# Reading a minibinder interface, mutation by mutation

Our starting design is an 86-residue minibinder that lays three helices and their adjoining loops against a largely helical surface. That surface belongs to our target, a putative pyridoxamine 5'-phosphate oxidase domain-containing protein from Archaeoglobi.

Target: MISTIPGWIEDVFEKYLTAEFTYLDGEMPRTIAVLPYYDAKKKSIVITTSPAFYRKVACIKKNPRVSVLFSNPKYSGIEERAVVLVLGIAKVSENVEENLSYLMNLMINHKDCWKKTVLTKMAEELMSPLAKRLLDWYVYRILIEVKPQRLLFWRDGDVENDPEILEGVS

Starting binder: DNYLFEIDDESIDEFFSDLDDIVEKNKYIDDDGEDKIIRKIADHMADFPDKIAKKVIKEKGDYELADKLKKQMKKLFKNFLILLRH

Predicted starting complex, target first:
């Protein structure tokens, strides 16, 4: 487990809008684009998913080894051009009702969270039973918390160079 | 004007019961599973406004309300499907 993460890498985790998340489906790696959150107190990258998309959750419960690639600084609001590869262990939290307050705190702390903006637009139209149940169906999410074991990074974004490596203390 | 209040509770309950069935039947689908589930949800959401519009016409004879309801539901579902993919 990595106990000290350089501040500029934490800025990458906090500010990059997107990342590429990879998990194992048996022997097959599967990669999806995600909108991650960063919990600086836990030093964890937090990914959420709907219970409707349970396949990835089931796969992660069988093999918790995952990666998260931060390679796209677009719309981050910072000047970093870094590429950061996180190799880590995922922990799944499936109690979506318990997750809600935790996730709301993560969303409030994000300055320009895309999901917060879309939810605000829906809330202007969401006073009916249909709309409220749709919102409820979306906001009760499963958490995938990635604890970094190993970071590989290229601060200038030049992947032709060897990466710098930060490893966990065992 | 929020015409969505005109949708009866039974129709809403049926909509979500059917939505839950779609999710449960497809929960563990391999290969393209998330895209397949999203398409089935989108199809269900495409059908519901027409179903409600027909019910309003049959029960109230109100073609203007039926049209406004259908349009407003389609807008809501369009926004929700954008969220659902992320």
């Amino acid at each position: 487990m990595i106990s000290t993460i350089p501040g500029w890498i934490e800025d990458v985790f906090e500010k990059y809008l997107t990342a590429e998340f990879t998990y194992l489906d048996g022997e097959m790696p599967r990669t999806i684009a995600v909108l991650p959150y960063y919990d600086a107190k836990k030093k964890s990258i937090v990914i959420t998913t709907s219970p409707a998309f349970y396949r990835k959750v089931a796969c992660i419960k069988k093999n918790p080894r995952v990666s998260v690639l931060f390679s796209n600084p677009k719309y981050s609001g910072i000047e970093e051009r870094a590429v950061v590869l996180v190799l880590g262990i995922a922990k799944v939290s499936e109690n979506v009702e318990e997750n809600l307050s935790y996730l709301m705190n993560l969303m409030i702390n994000h300055k320009d969270c895309w999901k917060k903006t879309v939810l605000t637009k829906m809330a202007e139209e969401l006073m009916s039973p249909l709309a409220k149940r749709l919102l409820d169906w979306y906001v009760y999410r499963i958490l995938i918390e990635v604890k970094p074991q190993r970071l590989l990074f290229w601060r200038d974004g030049d992947v032709e160079n060897d990466p710098e490596i930060l490893e966990g203390v065992s | 004007d929020n015409y969505l209040f005109e949708i009866d509770d039974e129709s809403i309950d049926e909509f979500f019961s059917d939505l839950d069935d779609i999710v449960e039947k497809n929960k563990y689908i391999d290969d393209d599973g998330e895209d397949k589930i999203i398409r089935k949800i989108a199809d269900h959401m495409a059908d519901f406004p027409d179903k409600i519009a027909k019910k309003v016409i049959k029960e109230k004879g109100d073609y203007e309300l039926a049209d406004k309801l259908k349009k407003q539901m389609k807008k809501l579902f369009k926004n929700f499907l954008i969220l659902l993919r992320h």

The binder's first helix lies along target L130, R133 and W137, its second meets target F53, and its third reaches toward target W114 and Y138.

Every structure here is modelled, so every effect on binding is a prediction. We mutate only the binder, comparing each mutant with the incumbent, the best design so far.

## D32N and D35E

Neither loop residue D32 nor D35, in the second helix, holds a steady target contact. This mutant is predicted to strengthen binding and becomes the incumbent. The replacements also stay clear of the target. Nearby, binder K27 gains a backbone hydrogen bond with target Y54, while binder D31 loses a salt bridge. Any benefit seems indirect.

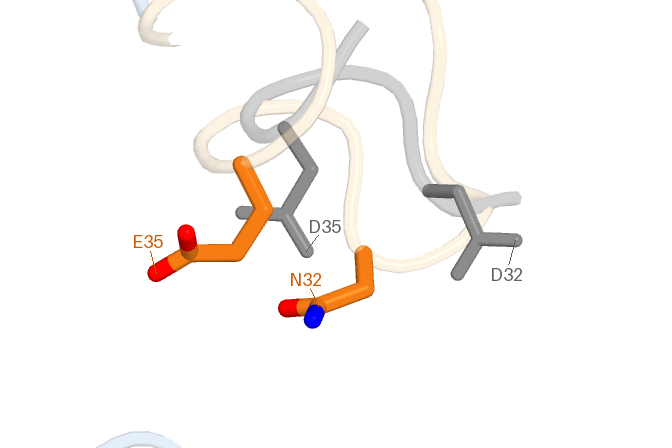
D32N and D35E, with no target residue near enough to draw; throughout, old side chains are gray, new ones orange and target residues blue. In every panel, a dashed line is a polar contact in that particular model; the discussion ignores those that don't recur across predictions.

## I12F and L83F

In the first helix, I12 rests against target P129, L130 and R133; in the third, L83 meets target V118, L119 and Y138. Predicted binding is much weaker. F12 keeps its partners, but F83 loses L119 despite a new backbone hydrogen bond to Y138. One or both rings may be too bulky.

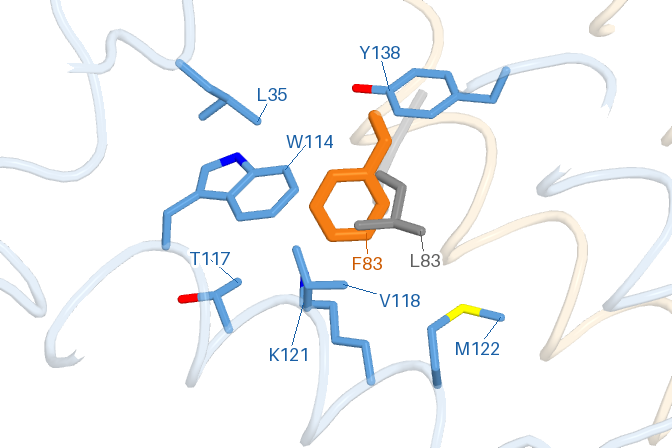
L83F among target W114, V118, M122 and Y138.

## I41W and F80H

I41, in the second helix, grazes target W137, while F80, in the third, lies against target M122, L134 and W137. The pair is predicted to weaken binding greatly. W41 now leans on W137, and H80 hydrogen-bonds to target Y138 but leaves M122. Polar histidine may suit this greasy patch poorly, or tryptophan may crowd it.

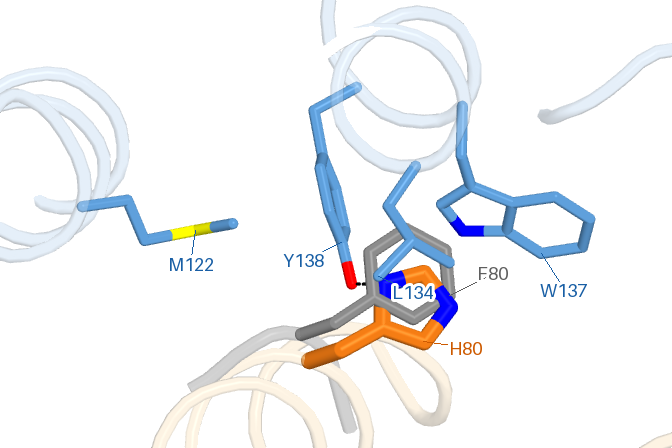
F80H beside target M122, L134, W137 and Y138.

## D13S and F48N

D13 forms a salt bridge from the first helix to target R133, and F48, in the second, only brushes target L130. Predicted binding is far weaker, and the model cannot place the binder reliably. We therefore have no new contacts to trust. Losing the charge pair could matter, as could losing a ring that may support the fold.

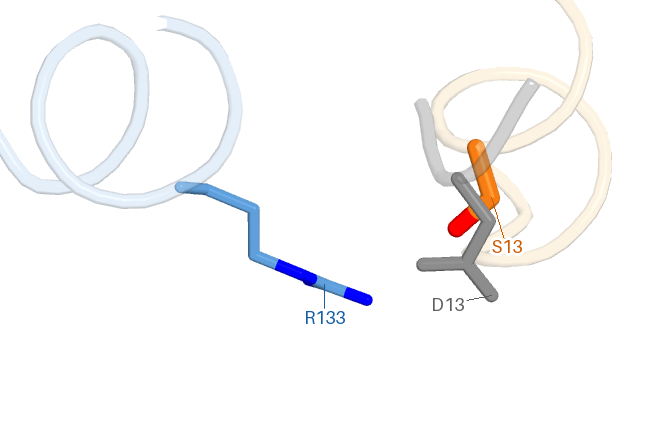
D13S near target R133.

## I38T and L84R

I38, in the second helix, and L84, in the third, both press against target F53, with L84 also touching target W137. Here predicted binding weakens sharply. T38 hardly reaches F53, and R84 loses W137. These aromatic surfaces probably prefer hydrocarbon neighbours to a hydroxyl or a charge.

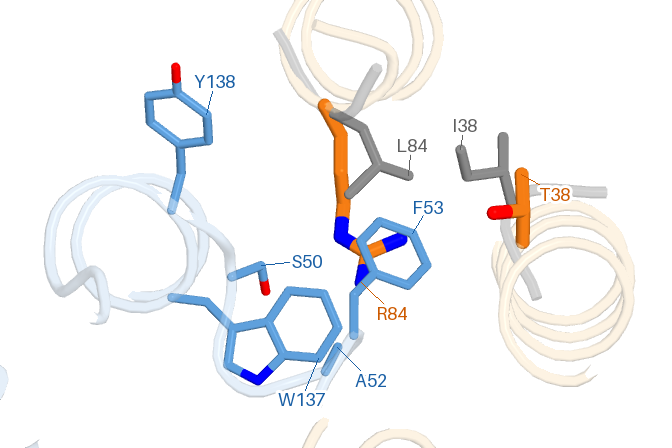
L84R and I38T around target F53 and W137.

## Y28G and D30E

In the loop after the first helix, Y28 lies against target Y54 and makes a backbone hydrogen bond to target R55. D30 touches target R55 and forms a salt bridge with target R30. This mutant is predicted to weaken binding. E30 pairs with R55 instead, G28 holds no steady contact, and binder K27 loses its backbone bonds to the target. Glycine may loosen the loop.

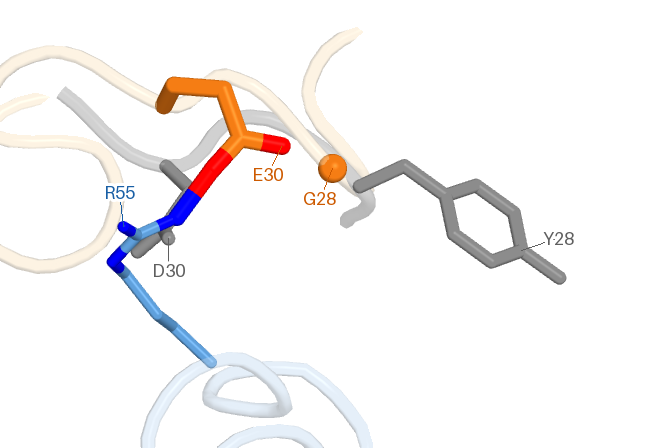
D30E and Y28G near target R55, with the old binder laid onto the new pose.

## V23P and F48Y

V23, in the first helix, touches target A52 and W137, and F48 again skims target L130. Predicted binding is much weaker, with no trustworthy placement of the binder. Proline lacks the backbone NH for helical hydrogen bonding, so it is a plausible cause. Yet both mutants replacing F48 leave the pose uncertain, so that position may matter too.

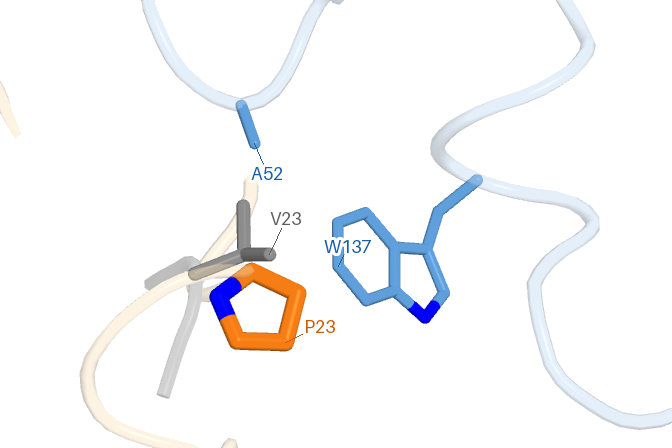
V23P beside target A52 and W137.

## N2Q and F5L

In the opening loop, N2 hydrogen-bonds to the backbone of target M127, and F5 covers target M127, S128 and P129. Predicted binding is essentially unchanged, and the incumbent stays. Q2 loses its hold and L5 keeps only S128, suggesting that these peripheral contacts contribute little.

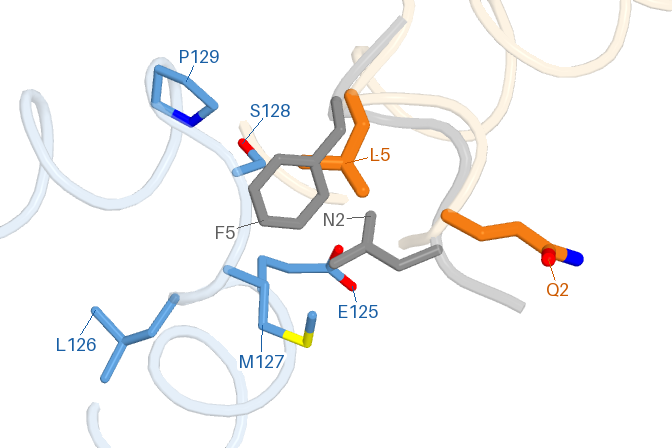
F5L and N2Q along target M127, S128 and P129.

## F5I and F16W

We change F5 again, on target M127 through P129, along with F16, which meets target L130, R133 and L134 from the first helix. The pair leaves predicted binding about level, so neither mutation is kept. I5 retains only S128, while W16 trades L130 for target W137. There appears to be room for either ring at position 16.

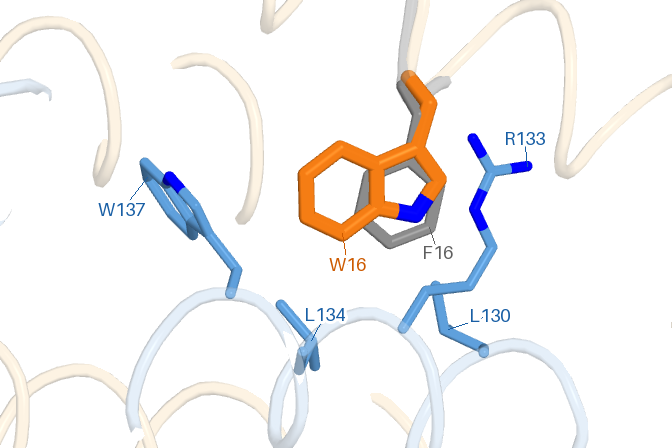
F16W among target L130, R133, L134 and W137.

## F77V and H86F

F77, in the third helix, contacts target L130 and L134, while the terminal H86 touches target L35 and W114. Predicted binding is stronger, and this mutant becomes the incumbent. V77 has no steady target contact. F86 keeps histidine's partners, adds target A33 and V34, and makes backbone hydrogen bonds to target K115, Y138 and R141. The nonpolar ring may seat the terminus better, though we cannot separate the two mutations.

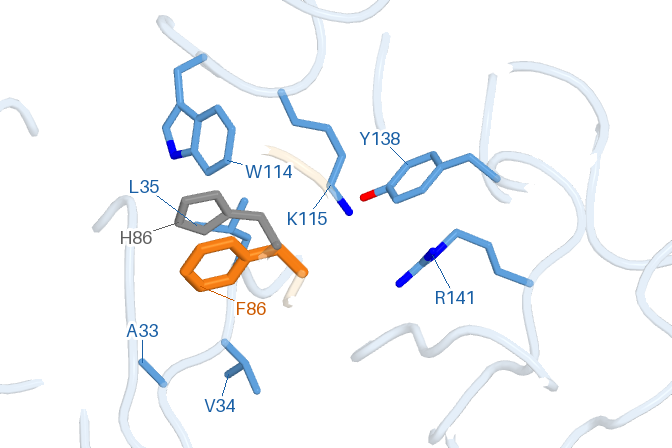
H86F amid target A33, V34, L35, W114, K115, Y138 and R141.

## I29L and F86A

Loop residue I29 grazes target R55, and F86 spans target A33, V34, L35 and W114. Together, the mutations are predicted to weaken binding severely. L29 behaves much as before, whereas A86 touches only target W114 and K115 and loses the backbone hydrogen bonds. A methyl group probably cannot fill the ring's space.

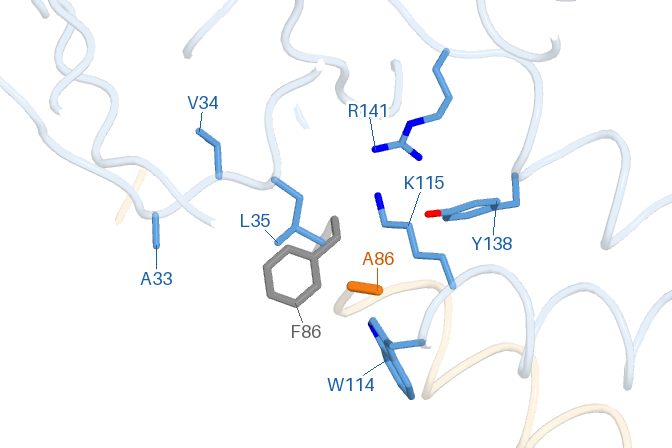
F86A with target A33, V34, L35 and W114.

## I7L and D30N

Both sit in loops: I7 touches target L130, and D30 now only just reaches target R55. Predicted binding barely moves, and we keep the incumbent. L7 preserves the contact, while N30 rests on R55 and hydrogen-bonds to target D25 and R30. Such edge bonds may merely replace bonds to water.

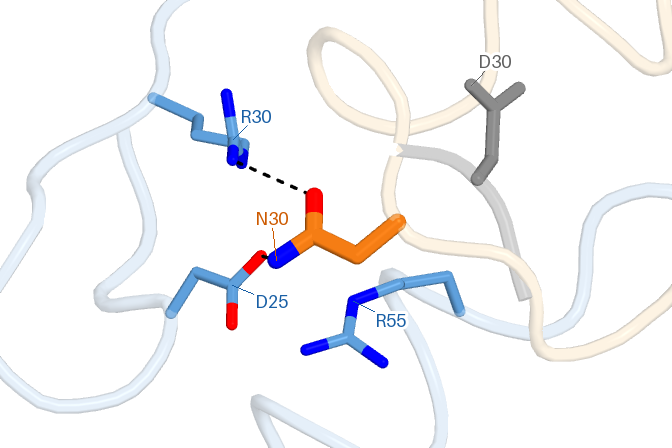
D30N near target D25, R30 and R55.

## I82E and L83E

Late in the third helix, I82 touches target W114, and L83 nestles among target W114, K115, V118, L119 and Y138. With these glutamates, predicted binding is far weaker. E82 loses its contact. E83 gains a salt bridge to target K121 but gives up W114, K115 and L119. The charge pair seems poor compensation for lost hydrophobic packing.

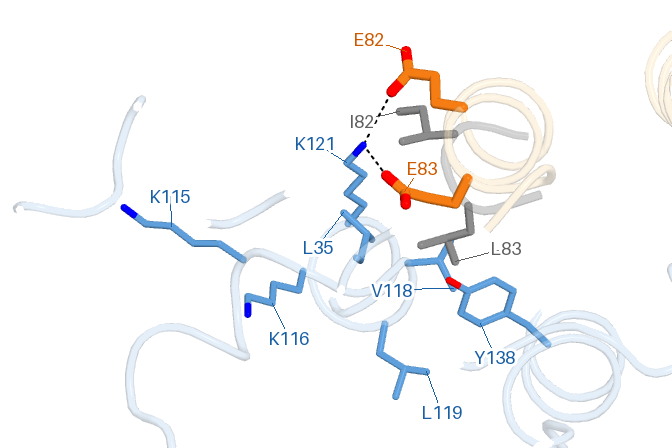
L83E and I82E near target K115, V118, L119, K121 and Y138.

## E34N and L84K

From the second helix, E34 touches target F53 and engages target K56 through a salt bridge and a hydrogen bond to its backbone. L84 lies against target F53 and W137. The mutant is predicted to weaken binding substantially. N34 has no steady contact. K84 keeps its aromatic neighbours and hydrogen-bonds to target S50, but brings positive charge near target R141. Repulsion and the lost salt bridge could both contribute.

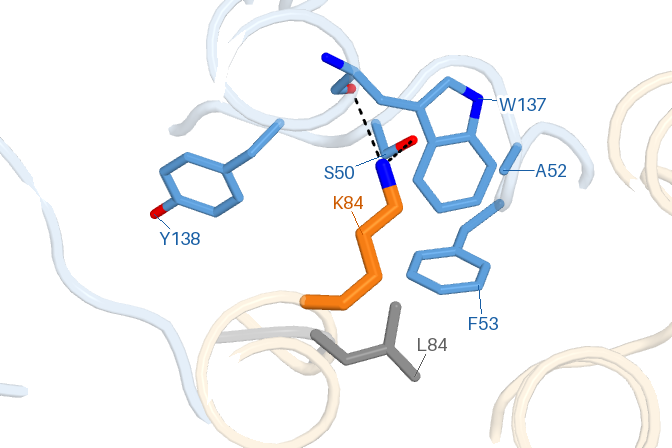
L84K beside target S50, F53 and W137.

## L84F and F86H

L84 bridges target F53 and W137, while F86 lies against target A33, V34, L35 and W114. Predicted binding comes out much weaker. F84 keeps the same partners, although binder I41 loses both, perhaps through crowding. H86 retains only L35 and a backbone hydrogen bond to target R141, consistent with a preference for phenylalanine there.

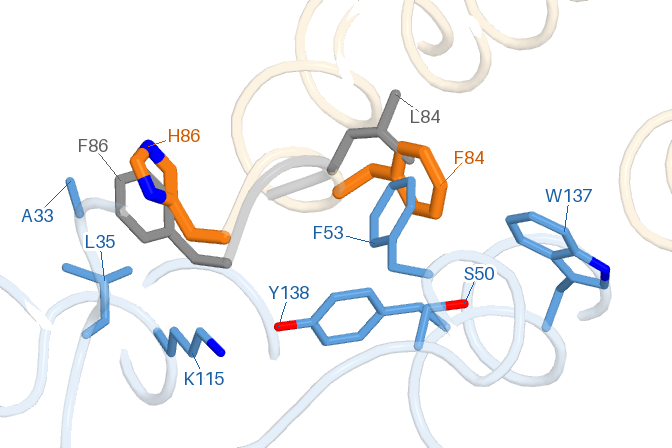
F86H and L84F with target L35, F53, W137 and Y138.

## What this target wants from a binder

Our best design carries D32N, D35E, F77V and H86F. Its predicted binding is far stronger than the starting design's, and its interface is modelled with confidence.

Final binder: DNYLFEIDDESIDEFFSDLDDIVEKNKYIDDNGEEKIIRKIADHMADFPDKIAKKVIKEKGDYELADKLKKQMKKLVKNFLILLRF

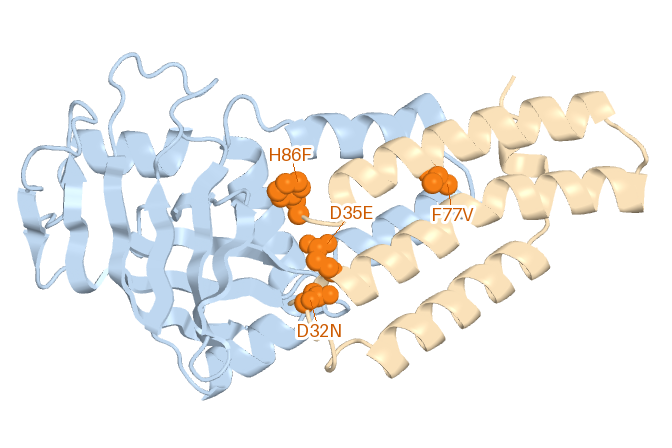
The final complex, target pale blue and binder pale orange, with side chains that differ from the start as orange spheres.

Because mutations came in pairs, each positional lesson is an inference. The predictions favor a continuous hydrophobic face: binder F80 against target M122 and L134, binder L83 against target V118 and L119, and binder I38 and L84 against target F53. At the terminus, they favor phenylalanine at 86, reaching target A33 through L35 and W114.

Around that face, they favor keeping binder Y28 on target Y54, and acidic D13 and E34 opposite target R133 and K56. Binder positions 2, 5, 7 and 16 appear to tolerate similar side chains.

They disfavor charges at binder positions 82 through 84, larger rings at 83 and 84, proline at 23, and replacing F48. New hydrogen bonds or salt bridges do not appear to repay the loss of a close hydrophobic fit.